# Shaping a nanobody against a SPOR domain-containing protein

The target was a SPOR domain-containing protein: MLIRSQNKEVLVAFESLPNIEVSGRVISARRDMGWCCLLGEYSTKAKAMKVLDMIQEAYEEYKITCTFLTGFTGHRAIVESNDIQVNGFKELVKSFKKNMVFQMPEDSEVEA

The starting nanobody, numbered sequentially along its chain, was: DVQLVESGGGLVQPGGSLRLSCAASESILSFNRLAWYRQGPGEQRELVAVIGAFGITTYADSVKGRFTISRDNAKNMVYLLMSNLRPEDTAVYYCNRIYYSPWGQGTQVTVSS

A model of the two together, with the target as the first chain:
Amino acid sequence: MLIRSQNKEVLVAFESLPNIEVSGRVISARRDMGWCCLLGEYSTKAKAMKVLDMIQEAYEEYKITCTFLTGFTGHRAIVESNDIQVNGFKELVKSFKKNMVFQMPEDSEVEA
Amino acid sequence: DVQLVESGGGLVQPGGSLRLSCAASESILSFNRLAWYRQGPGEQRELVAVIGAFGITTYADSVKGRFTISRDNAKNMVYLLMSNLRPEDTAVYYCNRIYYSPWGQGTQVTVSS
Repeated sequence: MLIRSQNKEVLVAFESLPNIEVSGRVISARRDMGWCCLLGEYSTKAKAMKVLDMIQEAYEEYKITCTFLTGFTGHRAIVESNDIQVNGFKELVKSFKKNMVFQMPEDSEVEA
Repeated sequence: DVQLVESGGGLVQPGGSLRLSCAASESILSFNRLAWYRQGPGEQRELVAVIGAFGITTYADSVKGRFTISRDNAKNMVYLLMSNLRPEDTAVYYCNRIYYSPWGQGTQVTVSS
């Protein structure tokens, strides 16, 4: 899963990061001890913590999808003649493409 | 701004059924979890049902077996089918993404004899 920063200028791979952390009102990604990338800043720590939960939930959904798609492509490729199953798979792939990137929300989008 | 507009509420007798609709102003394909909430008079808003991007659903214990959440990504719609309605289901019902604002106006459901 990719994360796009709040200002939309940075794109990071979630799986390549040792951590994502809240410090005060700021969510940052770290690659190592000397490198830190700002993902977003919020008006309160409570909002930043909610956004950290959003990232966790998005990753959970992404991993479930990856696992299902891997199993599905291995088994369903032989039974492609079923129009209903093919259409269901096409919709699943569209959803997966749209959920590969988590956009860090604006402060105003986060529930207080 | 993403707008979610709730509709389909009304007055219904106990044991009756309603289907609520939630229309999104943009594609819901990139939305992760979508949810229905409800708020009774003088109460806090409570989570009723959740649907993930792949159709995995969860329900509050008070509505399990009676309510069904669904999503139609092609139509940008979320639905709540409510069956066997009870007076305690009387509330304003809201559709939203979890932890997001703003909230819509909701749709009133009233269950009374």

All structures and binding effects here were computed with a model, not measured.

## The three binding loops

The first variant made G55L in CDR2, where the nanobody's Gly55 had no lasting contact with the target. It was predicted to bind about as well as its parent, the best design so far. Leu55 found no steady partner either, which probably explains the result. Only improvements were carried forward, so glycine stayed.

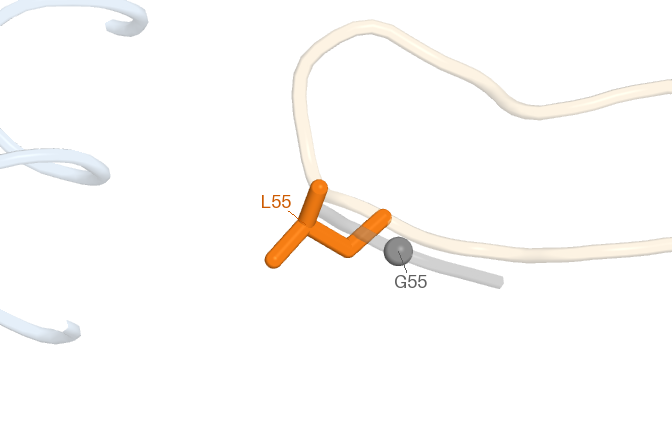
G55L, with no target residue near enough to draw; close-ups show old side chains in gray, new ones in orange and target residues in blue. These views use one predicted model apiece and draw its polar contacts as dashes; the discussion ignores those that don't recur across predictions.

Next came L29F and S101G. In CDR1, Leu29 lay against the target's Lys94, Ser95 and Lys98, while CDR3's Ser101 hydrogen-bonded to the target backbone at Ser108 and Glu109. With these mutations, predicted binding weakened sharply. The nanobody could not be placed reliably, leaving the bulkier ring and the lost hydroxyl both as possible causes.

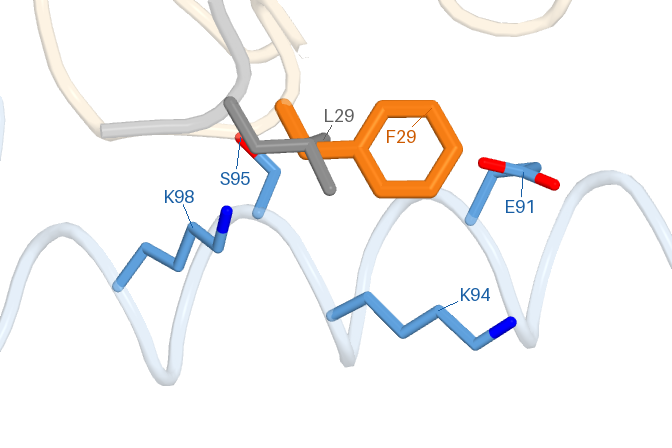
L29F beside target residues Glu91, Lys94, Ser95 and Lys98.

S101G was also paired with F54Y, at a CDR2 phenylalanine that touched the target's Glu61, Thr65 and Leu92. The calculation gave weaker binding. Tyr54 lost the Glu61 contact, and Gly101 retained only the backbone bond to target Glu109. Either loss may have outweighed the new hydrogen bond between the nanobody's Tyr99 and target Glu57.

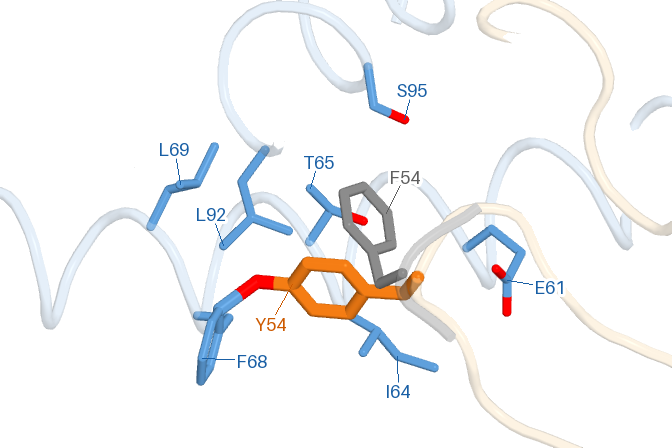
F54Y among target residues including Glu61, Thr65 and Leu92.

Another variant combined L29F with R33E, replacing the CDR1 arginine that formed a salt bridge with target Glu57. Interaction was predicted to be strongly disfavored, and no dependable pose emerged. A glutamate facing another glutamate would plausibly be repelled, although Phe29 may have contributed.

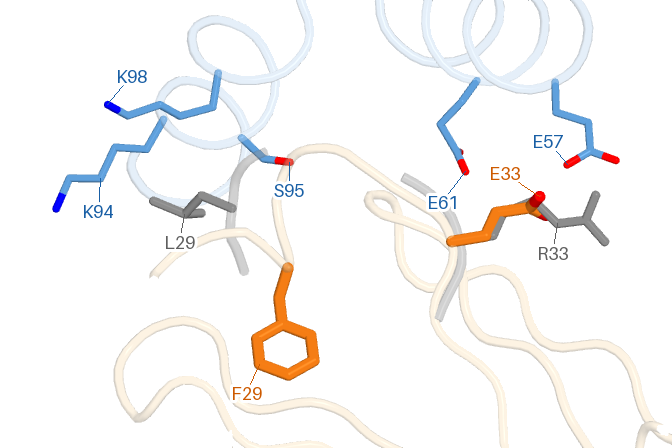
R33E and L29F overlaid on the parent's pose, with target Glu57, Glu61, Lys94, Ser95 and Lys98.

N32F changed a CDR1 asparagine resting against target Ala58. This variant was modelled as a much weaker binder. Its position was too uncertain to read contacts from, but a large ring may have fitted poorly where a small polar group had been.

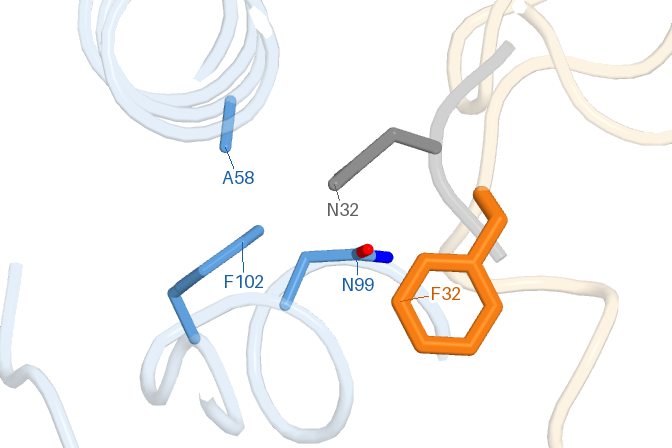
N32F superimposed on the parent's pose, near target Ala58, Asn99 and Phe102.

A53V and S101P altered residues that bonded through their backbones, Ala53 to target Glu61 and Ser101 to target Glu109. With this pair, computed binding fell steeply, and the model settled on no clear arrangement. Proline lacks a backbone NH and could have disrupted the pairing with Glu109, while branched valine could have crowded CDR2.

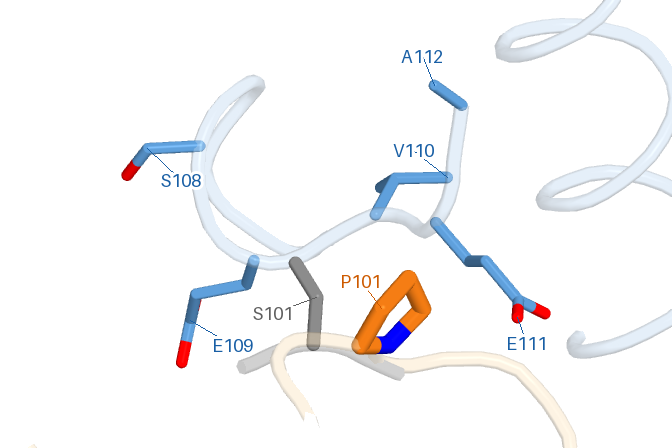
S101P laid onto the parent's pose, along target residues Ser108 to Ala112.

## CDR3 and the target's tail

Y99H and S101L both changed CDR3. Tyr99 leaned on the target's helical Lys50, Asp53 and Met54, and both it and Ser101 bonded to the backbone of the target's C-terminal tail. The prediction was tighter binding, and this variant became the parent.

His99 hydrogen-bonded to target Glu57 and kept its backbone bond to Glu111. Leu101 preserved the backbone bond to target Glu109 while laying its side chain along Glu109, Val110 and Glu111. A compact polar ring near an acid and added nonpolar contact along the tail could both have helped.

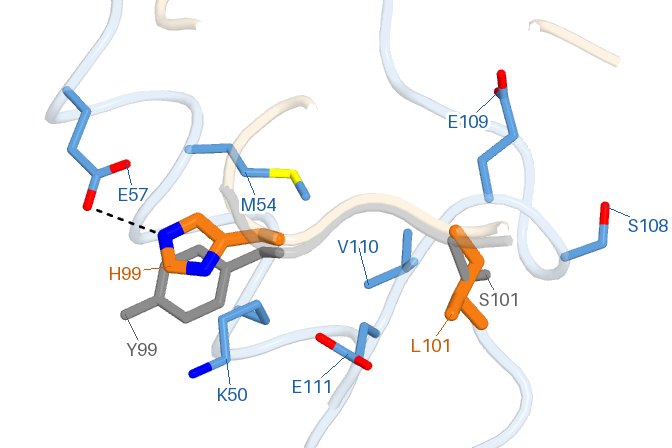
Y99H and S101L with target Lys50, Met54, Glu57 and Ser108 to Glu111.

## The loops along the target's helices

L29P and N32F came next. Besides its side-chain contacts, Leu29 made a backbone hydrogen bond to target Asn99, while Asn32 now only grazed target Ala58, Glu61 and Asn99. The model disfavored this variant's interaction. Pro29 touched Asn99 without that bond, and Phe32 made little contact. The nanobody's Arg33 also switched its salt bridge from target Glu57 to Glu60, suggesting a disturbance beyond the mutated sites.

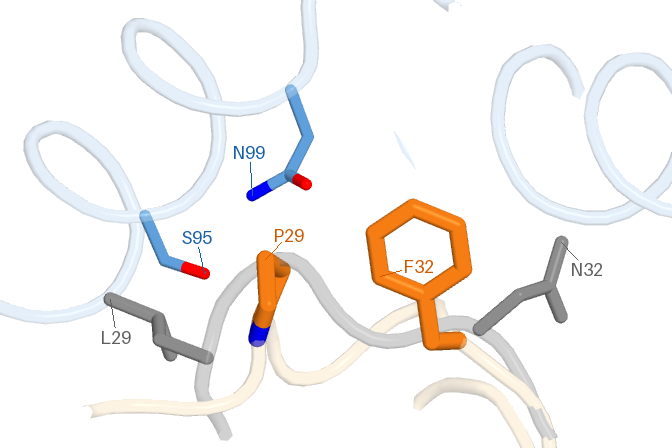
L29P and N32F near target Ser95 and Asn99, with the parent laid onto the new pose.

L29P was then combined with A53S, where the alanine's backbone bonded to target Glu61 and Ser95. The variant was predicted to be about as effective a binder as the parent, which stayed. Ser53 added hydrogen bonds to target Glu61 and Thr65, while Pro29 merely brushed target Lys98 and Asn99. Gains in one loop may have offset losses in the other.

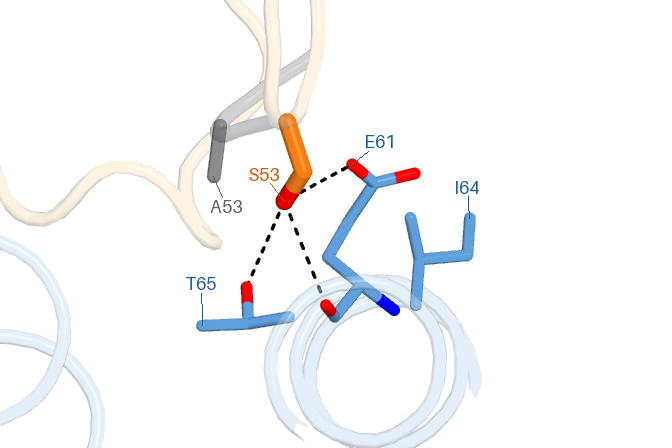
A53S beside target Glu61, Ile64 and Thr65, with the parent overlaid on the new pose.

L29Y and H99L replaced the leucine beside target Lys94, Ser95 and Lys98 and the histidine bonded to target Glu57. With them, expected binding dropped greatly, and no trustworthy pose remained. Leucine cannot make histidine's side-chain hydrogen bond, and tyrosine may have been too bulky for position 29.

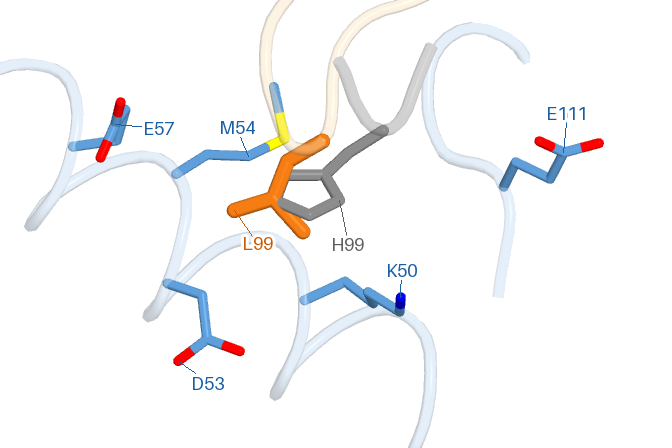
H99L with target Lys50, Asp53, Met54, Glu57 and Glu111.

N32F was tried alone on this parent, whose Asn32 sat loosely by the target. The computed result was weaker binding. Phe32 pressed against target Ala58, Asn99 and Phe102, but the neighboring Arg33 lost its contact with target Glu61. The ring may have gained its contacts at the expense of the loop's overall fit.

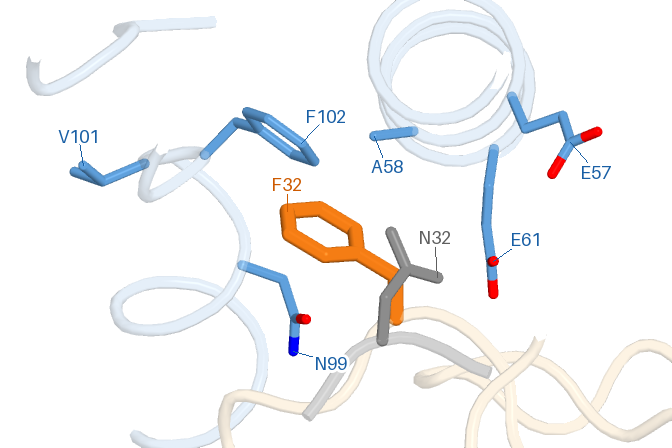
N32F among target residues including Ala58, Glu61, Asn99 and Phe102.

F54W and Y100D changed two aromatics. Phe54 touched target Glu61, Thr65, Leu92, Ser95 and Phe96, and Tyr100 touched target Met54, Pro105 and Glu109. Interaction was heavily disfavored in the prediction, with no reliable placement. Tryptophan may have been too large, or aspartate may have been repelled by the acidic tail.

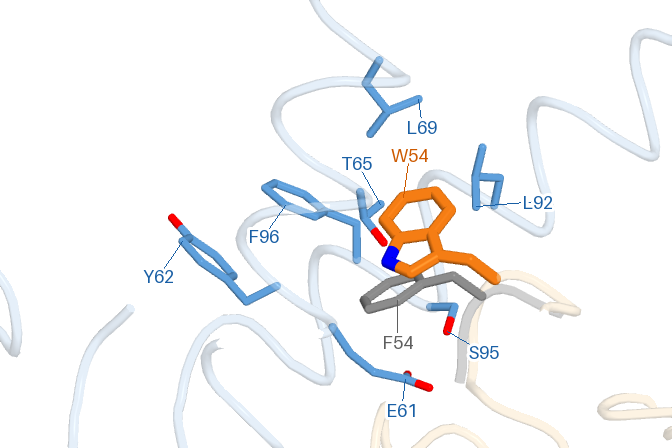
F54W superimposed on the parent's pose, with target residues including Thr65, Leu92 and Phe96.

S30T and R97T altered lightly engaged residues: Ser30 skimmed target Lys98 and Asn99, and Arg97 skimmed target Glu109. The variant was a far weaker predicted binder and had no well-defined pose. Such faint contacts do not explain so large a loss.

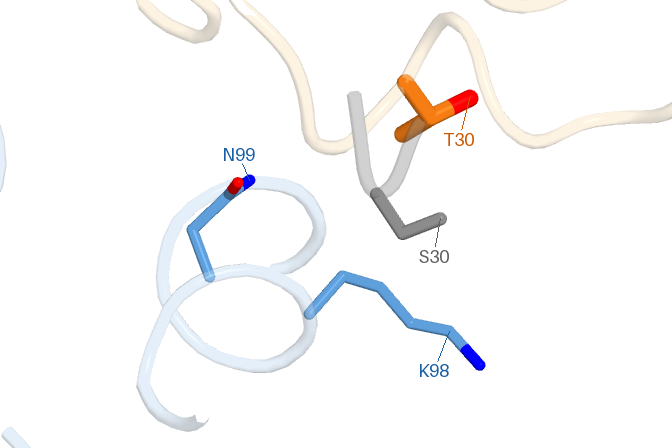
S30T laid onto the parent's pose, near target Lys98 and Asn99.

A53S, beside target Glu61, was next paired with L101S, which replaced the leucine lying along the target's tail. With these mutations, modelled binding weakened. Ser53 hydrogen-bonded to Glu61, and Ser101 bonded to the tail's backbone but lacked leucine's side-chain packing. That loss is a plausible cause, though the nanobody's Phe54 also lost contact with target Glu61, Ser95 and Phe96.

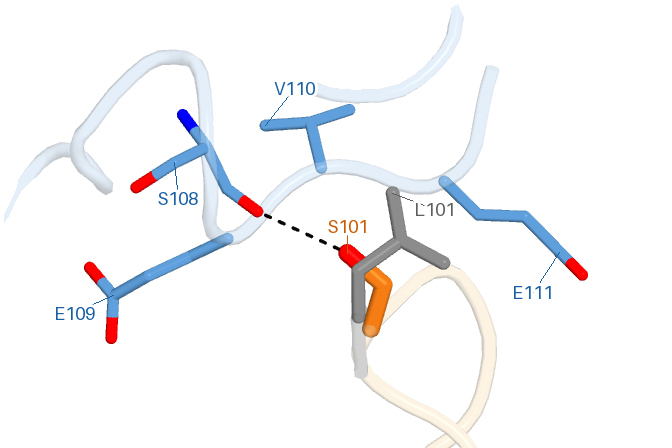
L101S alongside target Ser108, Glu109, Val110 and Glu111.

R33Q and Y100M replaced the arginine paired with target Glu57 and the tyrosine against target Met54, Pro105 and Glu109. The calculation returned weaker binding. Met100 kept the same partners, whereas Gln33 hardly reached Glu57. The missing salt bridge seems the likelier cause, although neither mutation was tested alone.

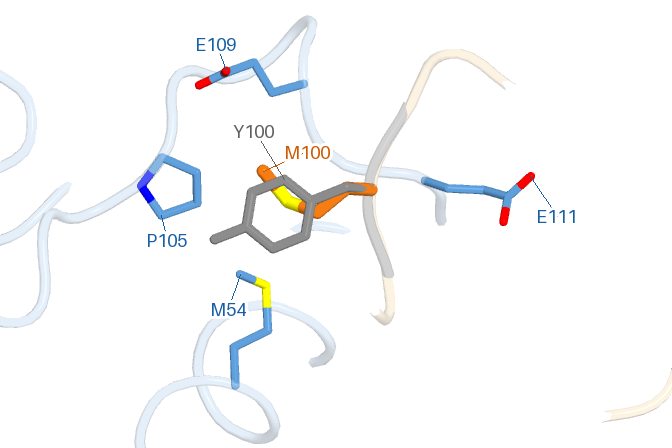
Y100M with target Met54, Pro105, Glu109 and Glu111.

F31P changed a CDR1 phenylalanine that only just reached target Asn99. Interaction was predicted to be disfavored. Pro31 settled against target Ala58, Asn99 and Phe102, but the nanobody's Leu29 lost its backbone bond to Asn99, and its Arg33 and Phe54 lost some packing. Proline's rigid backbone may have suited this parent's loop poorly.

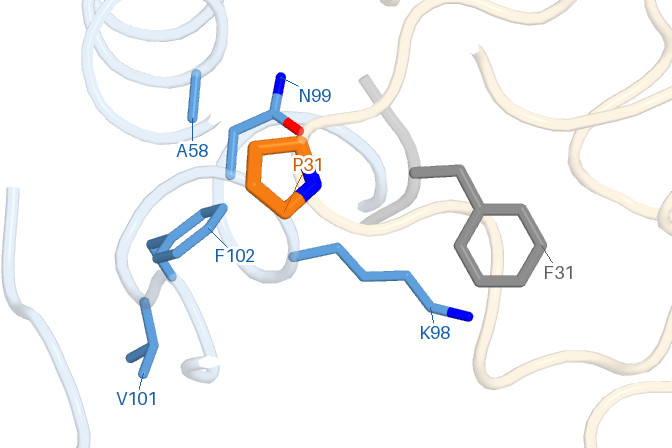
F31P near target Ala58, Asn99 and Phe102, with the parent laid onto the new pose.

L29P was then joined by F54L. Leu29 lay along target Lys94, Ser95 and Lys98, and Phe54 reached from target Glu61 and Thr65 across to Leu92, Ser95 and Phe96. This variant was predicted to be a stronger binder and became the parent.

Pro29 touched target Asn99, Leu54 met target Ile64 and Phe68, and the nanobody's Phe31 gained contact with target Ala58 and Glu61. The smaller side chains may have let both loops sit differently, with leucine on a hydrophobic patch. Neither mutation can take the credit alone.

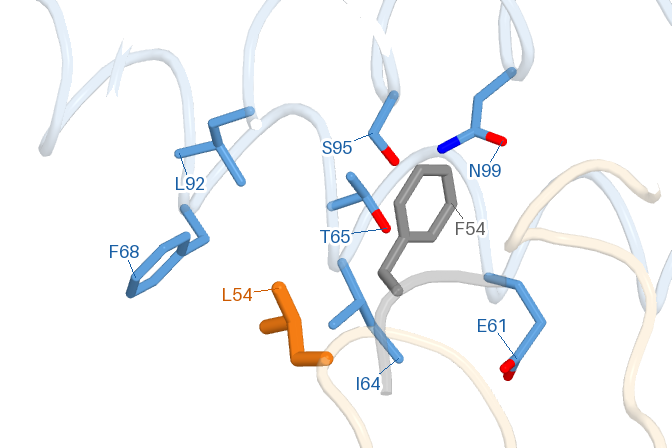
F54L among target residues including Ile64, Thr65, Phe68 and Leu92.

## Around the target's Met54 and Glu57

H99Y restored the starting tyrosine where His99 touched target Lys50 and Met54 and bonded to Glu57 and Glu111. With this mutation, predicted binding weakened greatly. Tyr99 kept those interactions and added packing against target Asp53 and Glu57, so the contacts do not explain the loss. Histidine's smaller ring may simply have fitted better.

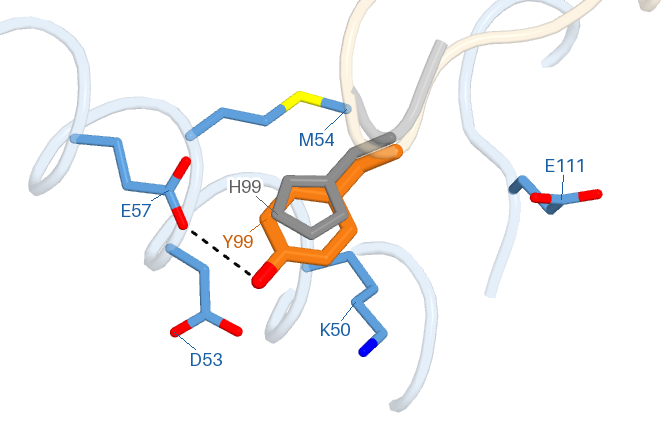
H99Y beside target Lys50, Asp53, Met54, Glu57 and Glu111.

F31P was tried on this parent too, where Phe31 now lay against target Ala58, Glu61, Tyr62, Asn99, Val101 and Phe102. The model gave tighter binding, and the mutation was kept.

The pose shifted, placing Pro31 against target Met54, Glu57, Ala58 and Phe102. In the same loop, Ser30 reached target Phe102 and Asn32 hydrogen-bonded to target Ser95, while Arg33 gave up its salt bridge to target Glu57. The same mutation had hurt before L29P and F54L, which probably made this new seating accessible.

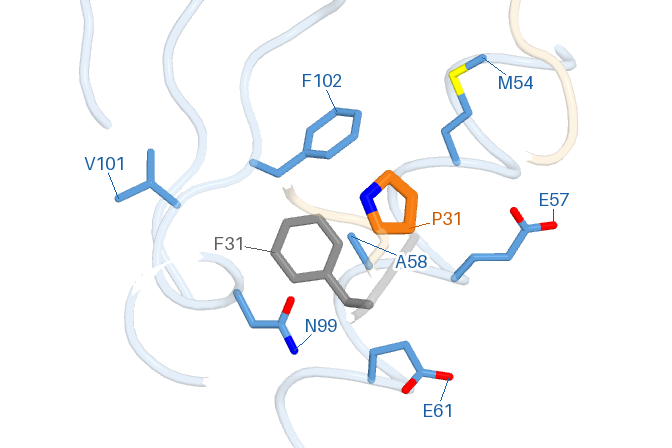
F31P among target residues including Met54, Glu57, Ala58 and Phe102.

## The whole interface

The best design carried L29P, F31P, F54L, Y99H and S101L. It had a confidently modelled interface and was predicted to bind far better than the start.

Its sequence was: DVQLVESGGGLVQPGGSLRLSCAASESIPSPNRLAWYRQGPGEQRELVAVIGALGITTYADSVKGRFTISRDNAKNMVYLLMSNLRPEDTAVYYCNRIHYLPWGQGTQVTVSS

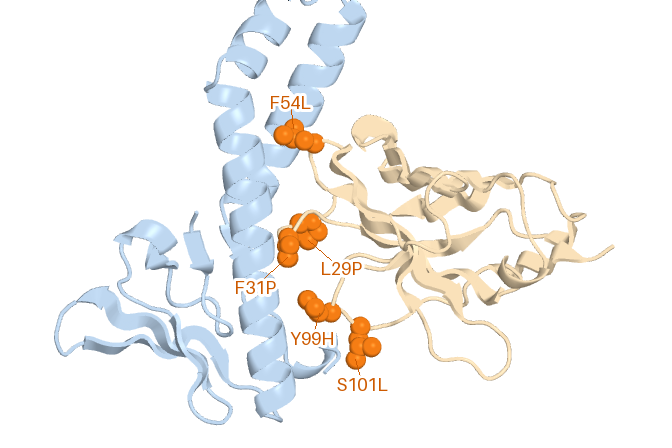
The final complex, with the target in pale blue, the nanobody in pale orange and side chains that differ from the start as orange spheres.

The predictions favored a CDR3 that paired backbone to backbone with the target's tail at Glu109 and Glu111, supported by framework Trp103 against Glu111. The clearest side-chain preference was histidine over tyrosine at nanobody position 99, facing target Glu57. Leucine at 101 appeared to suit the tail, though it was never tested alone.

Along the target's helices, the favored binder had compact nonpolar side chains: Leu54 against target Ile64, Thr65, Phe68 and Leu92, and Pro31 against target Met54, Ala58 and Phe102. That proline helped only once Pro29 and Leu54 were present. A positive charge at position 33 also appeared to suit this acidic surface, with Arg33 finally bridging to target Glu60 and Glu61.

The predictions argued against phenylalanine at nanobody position 32. Less certainly, because the mutations came in pairs, they also argued against aromatics at 29, larger rings at 54, acids at 33 or 100, and glycine or proline at 101. Overall, they favored side chains that let the loops fit together against the target, and extra contacts at a single position were no guarantee of that.